Shaping a minibinder against MraZ

This site on MraZ, a bacterial transcriptional regulator, poses a polar problem. Its strands and loops present acidic and basic side chains along with exposed backbone, all of which water can satisfy. A binder that displaces that water has to offer suitable partners in return.

Target sequence: MFRGRYEHTMTDKGRISVPAKFRDVLNDKYGEESLIITNFDRCLIVYPLKEWNEIERRAAELPQFKQEVISFLRHLIGNADDSPIDGQGRILLPQSLRNHAQIKRDVVMIGMLTKFEIWAKEIWDEEESKRAYEEFKRSREILSAQGL

Starting binder, a helical design of 93 residues: GEEEIKRLFKRAKAVIRKLLKVLKEKGFEASDEALKILQEALNAEPSPENVEKFYAAGKVFAELESKYSSKSEEVRKAAGEYMNIVDELEDAQ

This is the structural model for those sequences.
Amino acid sequence: MFRGRYEHTMTDKGRISVPAKFRDVLNDKYGEESLIITNFDRCLIVYPLKEWNEIERRAAELPQFKQEVISFLRHLIGNADDSPIDGQGRILLPQSLRNHAQIKRDVVMIGMLTKFEIWAKEIWDEEESKRAYEEFKRSREILSAQGL
Amino acid sequence: GEEEIKRLFKRAKAVIRKLLKVLKEKGFEASDEALKILQEALNAEPSPENVEKFYAAGKVFAELESKYSSKSEEVRKAAGEYMNIVDELEDAQ
């Protein structure tokens, strides 16, 4: 599973090195390095293709006329782009995804079990400094009934 | 061309030396294999047959970036500089 926090630098052409530990997960669990990247909140979210296919399968089962489903599909599915890992272990971020996440150079990549996120470092630092620990404490209280 | 590749190799070697200096000054560890790869790139003749040595060094930069960039802005900057050179090497081929 994807774990940990890694600070990397995007090149002028929009390439980011995938952390070695994330590449290990891709090789060991998924056997391929094809990735799907899409918009999520103020960041980007990255799925292995196998995990992405399951998301699409489940989304196709939702009531397609409900406004919540339409909004979800437009944002998540509609902005998704295929981004293979190159021979140097890097992914290319298209300009539209960089614009959404406001990524200019420094990024933070966060493991999220079956997926990982890419944040502009300055936005990550802003979100972390505001309320992240207090929100964690509240969430842990709620989730403690489930063994966490 | 070949002259462009030679300039890129000189720049890449300068960044490798900067990284090695930072590792030493900060007491940051790198595996014997990583150090060997960096040294092989430093010793390489500036010719197209040696481009793969500089790509291998790029993977070492990425590894060390993952380990140390949160602790050292110098490591983060050196890794970014090197990866831009890798982009330029790919274009020159």
């Amino acid at each position: 599973m994807f774990r940990g926090r890694y600070e990397h630098t995007m090149t002028d052409k929009g390439r980011i090195s995938v952390p070695a530990k994330f590449r290990d997960v891709l090789n060991d669990k998924y056997g391929e390095e094809s990735l799907i990247i899409t918009n999520f909140d103020r960041c980007l979210i990255v799925y292995p293709l196998k995990e992405w296919n399951e998301i699409e399968r489940r989304a196709a089962e939702l009531p397609q006329f409900k406004q919540e489903v339409i909004s979800f599909l437009r944002h998540l599915i509609g902005n998704a782009d295929d981004s293979p890992i190159d021979g140097q272990g890097r992914i290319l971020l298209p300009q539209s995804l960089r614009n959404h996440a406001q990524i200019k150079r420094d990024v933070v990549m966060i493991g999220m079990l079956t997926k990982f996120e890419i944040w502009a470092k300055e936005i990550w630092d802003e979100e972390e400094s505001k309320r992240a620990y207090e929100e964690f404490k509240r969430s842990r209280e709620i989730l403690s009934a489930q063994g966490l | 061309g070949e002259e462009e590749i030679k300039r890129l190799f000189k720049r890449a070697k300068a960044v490798i030396r900067k990284l090695l200096k930072v590792l030493k000054e900060k007491g940051f560890e790198a595996s014997d294999e990583a150090l060997k790869i960096l040294q092989e790139a430093l010793n390489a003749e500036p010719s197209p047959e040696n481009v793969e040595k500089f790509y291998a060094a790029g993977k070492v930069f990425a590894e060390l970036e993952s380990k140390y960039s949160s602790k050292s802005e110098e490591v983060r900057k050196a890794a970014g500089e090197y990866m831009n050179i890798v982009d330029e090497l790919e274009d020159a081929q």

Every structure and change in binding described here is computed, with nothing measured at the bench. Each step edits the incumbent, the best design so far, and is judged against it. Residues belong to the binder unless marked as the target's.

The first step combines E65T and S66Q in helix 3, and predicted affinity falls sharply. E65 lies against target H8 and hydrogen-bonds to the backbone of target T9, a bond the shorter threonine loses. Q66 trades serine's hydrogen bond with target H8 for one to the backbone of target A20. Either edit could be responsible, and neither is kept.

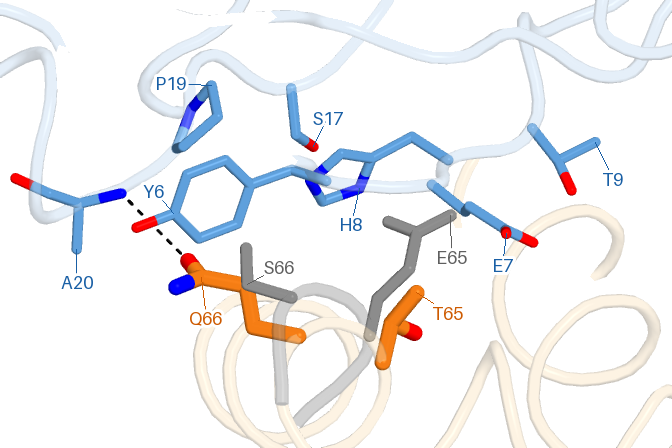
S66Q and E65T beside target Y6, H8, T9 and A20, with old side chains gray, new ones orange and target residues blue. Throughout, dashed lines are the polar contacts of just the one model drawn; a bond that most other predictions lack is treated as absent in the text.

D87H with E90S, in helix 4, is predicted to diminish binding greatly. D87 hydrogen-bonds to target T11 and forms salt bridges with target R15 and R90, and E90 also pairs with that R90. The variant cannot be placed reliably, plausibly because these arginines lose their acidic partners.

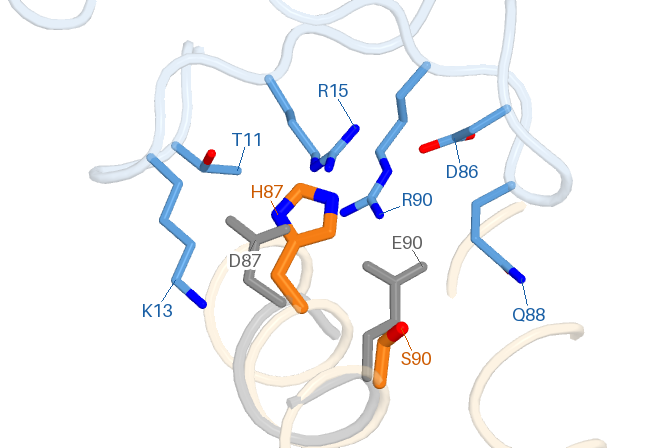
D87H and E90S laid onto the earlier design's pose, near target T11, R15 and R90.

A62G leaves computed binding about the same. Alanine and glycine both only graze target H8 and S17, so the methyl group appears to contribute little. The starting design remains the incumbent.

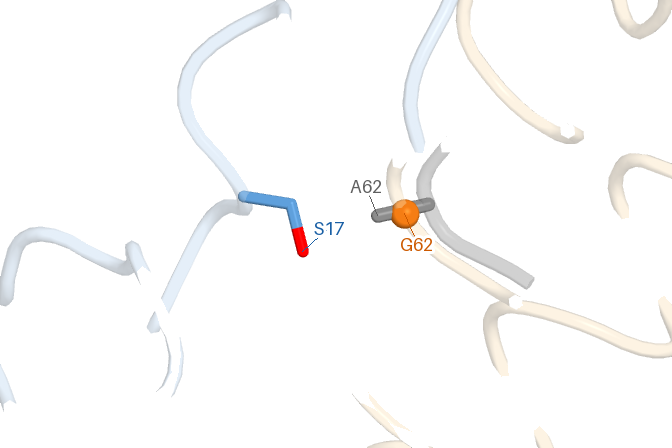
A62G beside target S17.

With K59L and D91E, predicted affinity holds roughly steady. Leucine rests against target Q88 as lysine does, and glutamate preserves the salt bridge to target K13. Each replacement seems able to do the old job, but neither is carried forward.

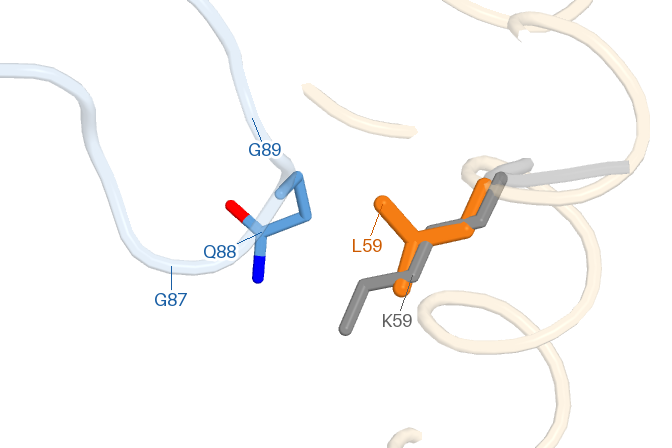
K59L beside target G87, Q88 and G89.

Y55I and N84S come next, and computed binding goes down. Isoleucine retains tyrosine's contact with target Q88. N84 sits against target T11 and hydrogen-bonds to the backbone of target D12, whereas serine hardly reaches either. That loss is the likelier cause, though the edits are not separated.

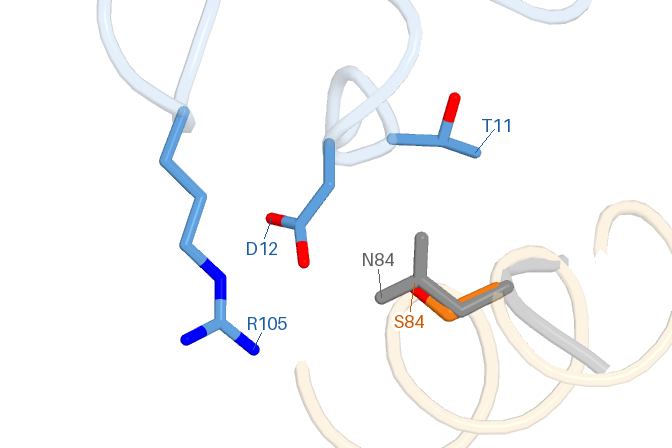
N84S near target T11, D12 and R105.

Pairing K59R with E65K makes predicted affinity fall steeply. No dependable bound arrangement emerges to compare with K59 against target Q88 and E65 against target H8 and T9. Arginine conserves the charge at 59, so suspicion falls on position 65, where lysine cannot accept a backbone hydrogen bond as glutamate can.

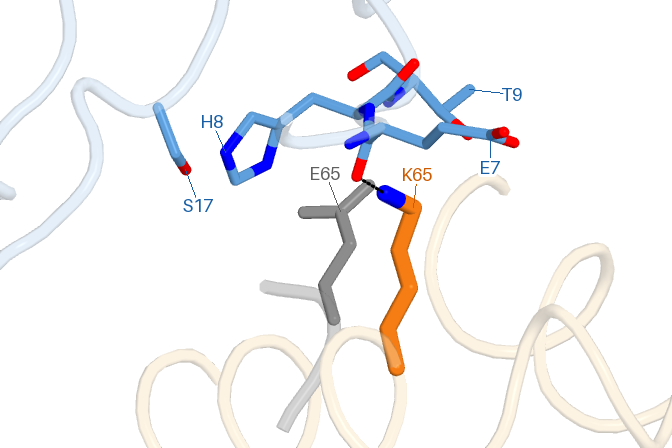
E65K near target E7, H8, T9 and S17.

N84R together with E90S is predicted to diminish binding. Despite its length, arginine only brushes target T11 and D12 and loses asparagine's backbone bond. S90 relieves a possible repulsion from target D86 but gives up the salt bridge to target R90, and K59 also leaves target Q88. Any of these losses may matter.

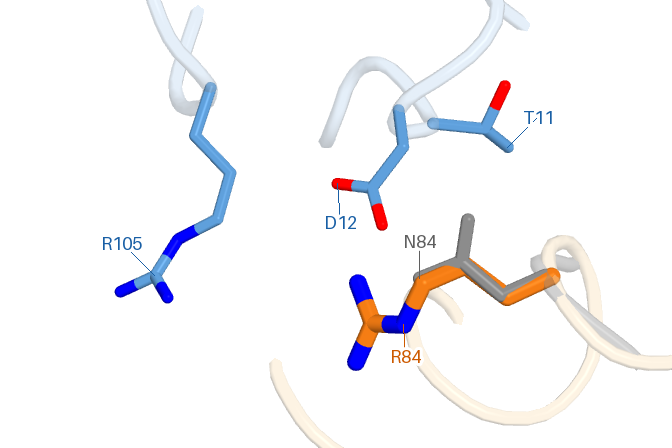
N84R near target T11, D12 and R105.

When E65K accompanies G80Q, computed binding goes far down, and the binder's position becomes uncertain. G80 skims target T9, so glutamine might crowd that strand. However, both lysine variants at 65 fare alike, which points toward the loss of glutamate's bond to the same strand.

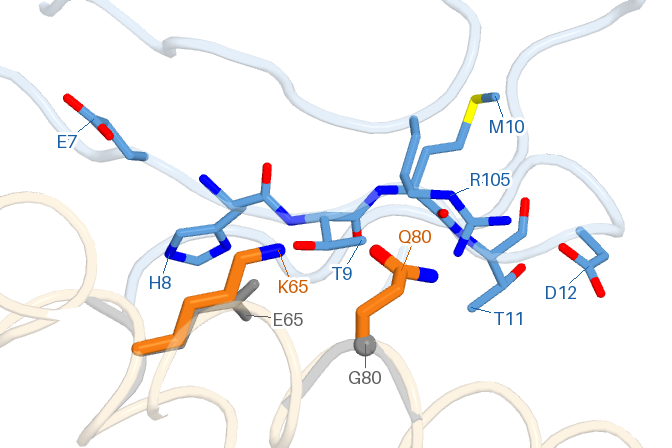
E65K and G80Q laid onto the earlier design's pose, along target E7 through D12.

S66V plus N84H brings a large fall in predicted affinity, with no trustworthy model of the complex. Valine has no hydroxyl to bond with target H8, and histidine may not reproduce asparagine's bond to the backbone of target D12. This step cannot apportion the damage.

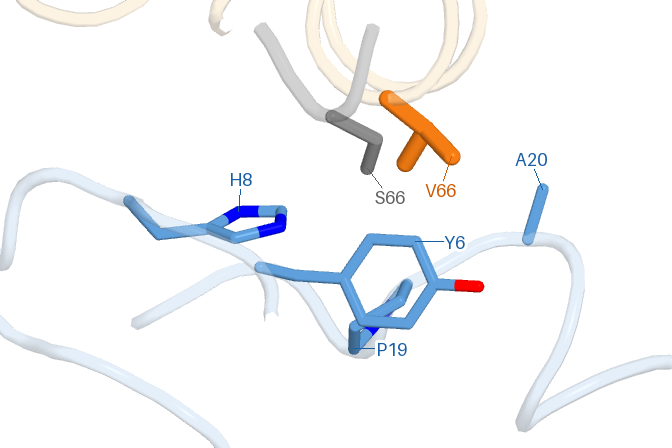
S66V among target Y6, H8, P19 and A20.

S66D alone is predicted to boost binding. Aspartate keeps serine's contact with target Y6 and hydrogen bond to target H8, while reaching target P19 and bonding to the backbone of target A20. Its branched carboxylate probably suits a spot with hydrogen-bond donors on either side. Glutamine reaches that backbone too, but without the histidine bond and only in company with E65T. Elsewhere, V86 replaces K59 against target Q88. The S66D design becomes the incumbent.

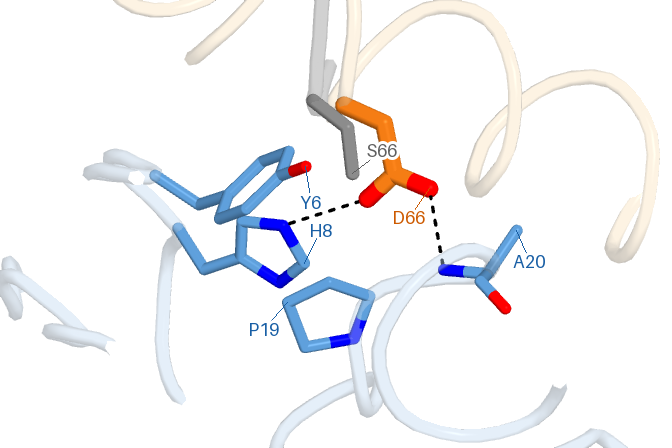
S66D among target Y6, H8, P19 and A20.

On this background, Y55S and R76I send computed binding down. Serine gives up most of tyrosine's contact with target Q88. In helix 4, R76 forms salt bridges with target E7 and D106 and bonds through its own backbone to target T9, all of which isoleucine loses. Leaving those acids unpaired is probably costly, though Y55S may contribute.

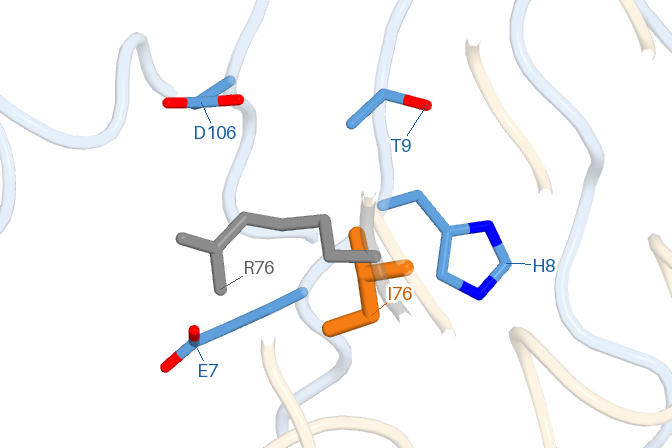
R76I near target E7, H8, T9 and D106.

E65R by itself is predicted to diminish binding severely. Glutamate's hold on target H8 and T9 gives way to a complex that cannot be modelled with confidence. This isolates position 65 and, with the lysine variants, suggests that a positive hydrogen-bond donor is a poor substitute for an acceptor here.

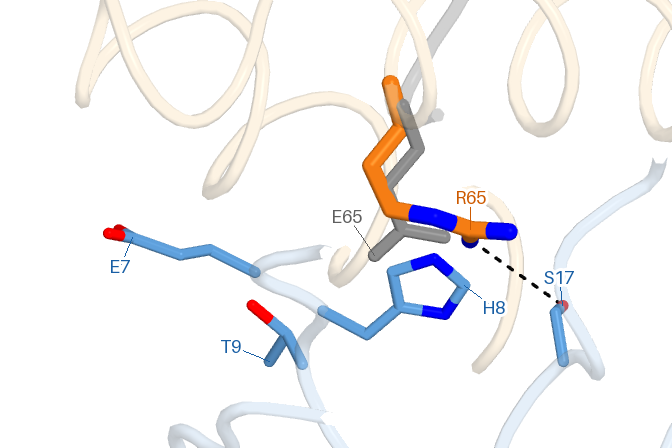
E65R near target E7, H8, T9 and S17.

With F9L and A62Q, predicted affinity rises. Position 9, in helix 1, has no lasting contact with MraZ before or after. Glutamine at 62 lies against target S17 and hydrogen-bonds to it and to the backbone of target Q88, bonds that alanine's methyl cannot make. These are the likely explanation, although an effect of L9 on the fold is not excluded. Both edits join the incumbent.

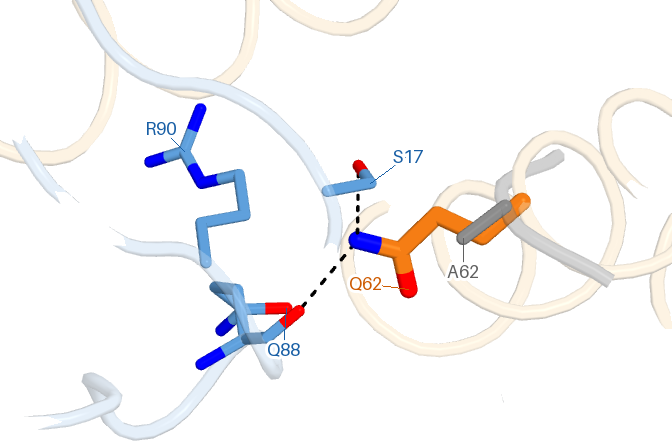
A62Q near target S17, Q88 and R90.

N84H, now on its own, takes computed binding a long way down. Histidine still touches target D12 but loses the bond to its backbone and the contact with target T11. Serine and arginine also lose that bond, so the position seems to need asparagine's particular reach and geometry.

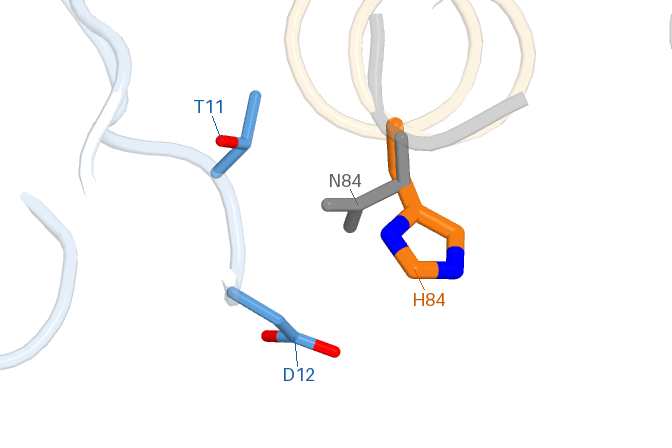
N84H beside target T11 and D12.

For D87H with D91W, predicted affinity falls heavily, and no reliable placement is found. The edits remove the acids that pair with target R15, R90 and K13. As in the earlier D87H variant, lost charge complementarity is a reasonable inference, but neither step isolates position 87.

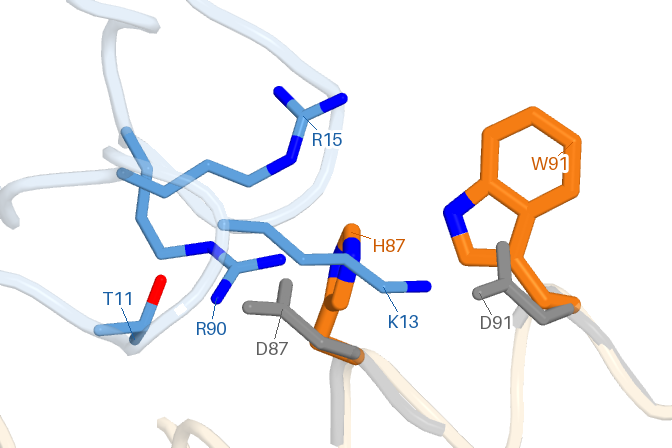
D87H and D91W laid onto the earlier design's pose, near target T11, K13, R15 and R90.

Q62S and S69G together are predicted to boost binding. Serine keeps the hydrogen bond to target S17 but drops the one to target Q88, and glycine loses S69's bond to the backbone of target E7. Meanwhile E73 gains a salt bridge to target R105, while nearing the like charge of target D106. A small shift in seating may help, but the local contacts do not explain the gain. Both edits are carried forward.

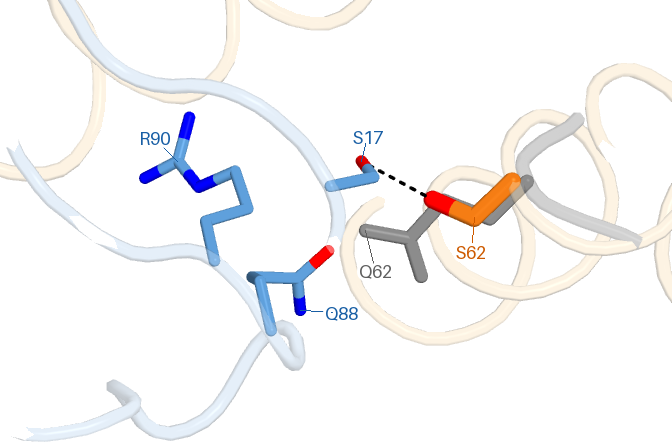
Q62S near target S17, Q88 and R90.

After E65L, computed binding goes down. Leucine still leans on target H8 but cannot bond to the backbone of target T9, and R76 loses its contacts with both. Nonpolar bulk apparently does only part of glutamate's job, and the incumbent stands.

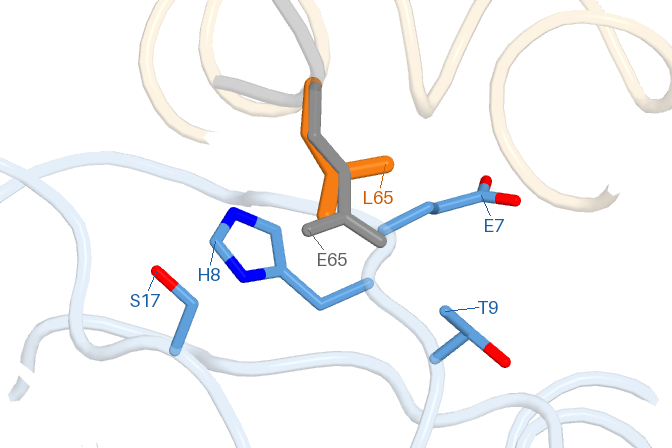
E65L near target E7, H8, T9 and S17.

S62V with R76N makes predicted affinity fall sharply. Valine touches target S17 without a hydrogen bond. N76 bonds to the backbone of target E7 but forfeits the salt bridges to target E7 and D106, and E73 parts from target R105. Lost polar pairing at either position could account for the result.

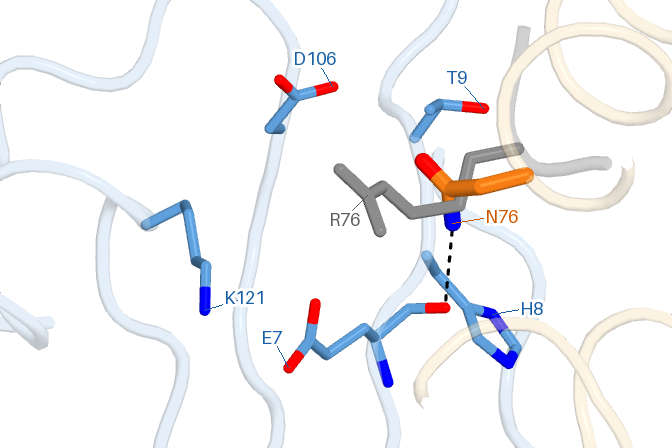
R76N near target E7, H8, T9, D106 and K121.

The best design of the series carries F9L, A62S, S66D and S69G relative to the start. Its predicted affinity is far higher, and its interface is modelled with confidence.

Final sequence: GEEEIKRLLKRAKAVIRKLLKVLKEKGFEASDEALKILQEALNAEPSPENVEKFYAAGKVFSELEDKYGSKSEEVRKAAGEYMNIVDELEDAQ

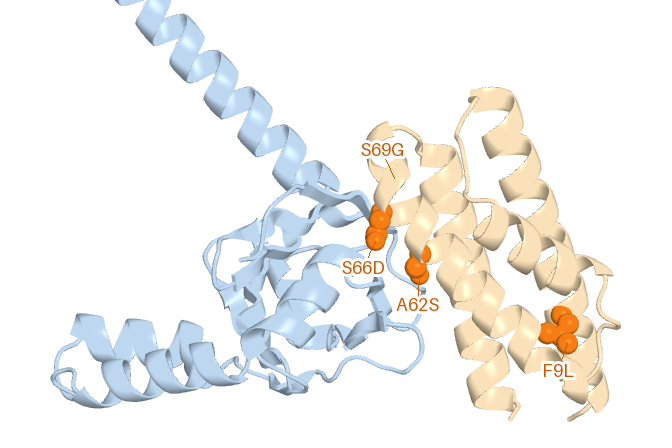
The whole final complex, with the target pale blue, the binder pale orange and side chains that differ from the start as orange spheres.

Against MraZ, the predictions favor polar side chains on helices 3 and 4 that reach the target's backbone: glutamate at 65, aspartate at 66 and asparagine at 84, each supported by a single-edit comparison. Paired edits suggest a hydrogen-bonding residue at 62 for target S17, arginine at 76 for target E7 and D106, and acids at 87, 90 and 91 for target K13, R15 and R90. Leucine at 59 and glutamate at 91 appear tolerated. The predictions disfavor positive charge or leucine at 65, histidine at 84, and combinations that strip the target's charged patches of their partners.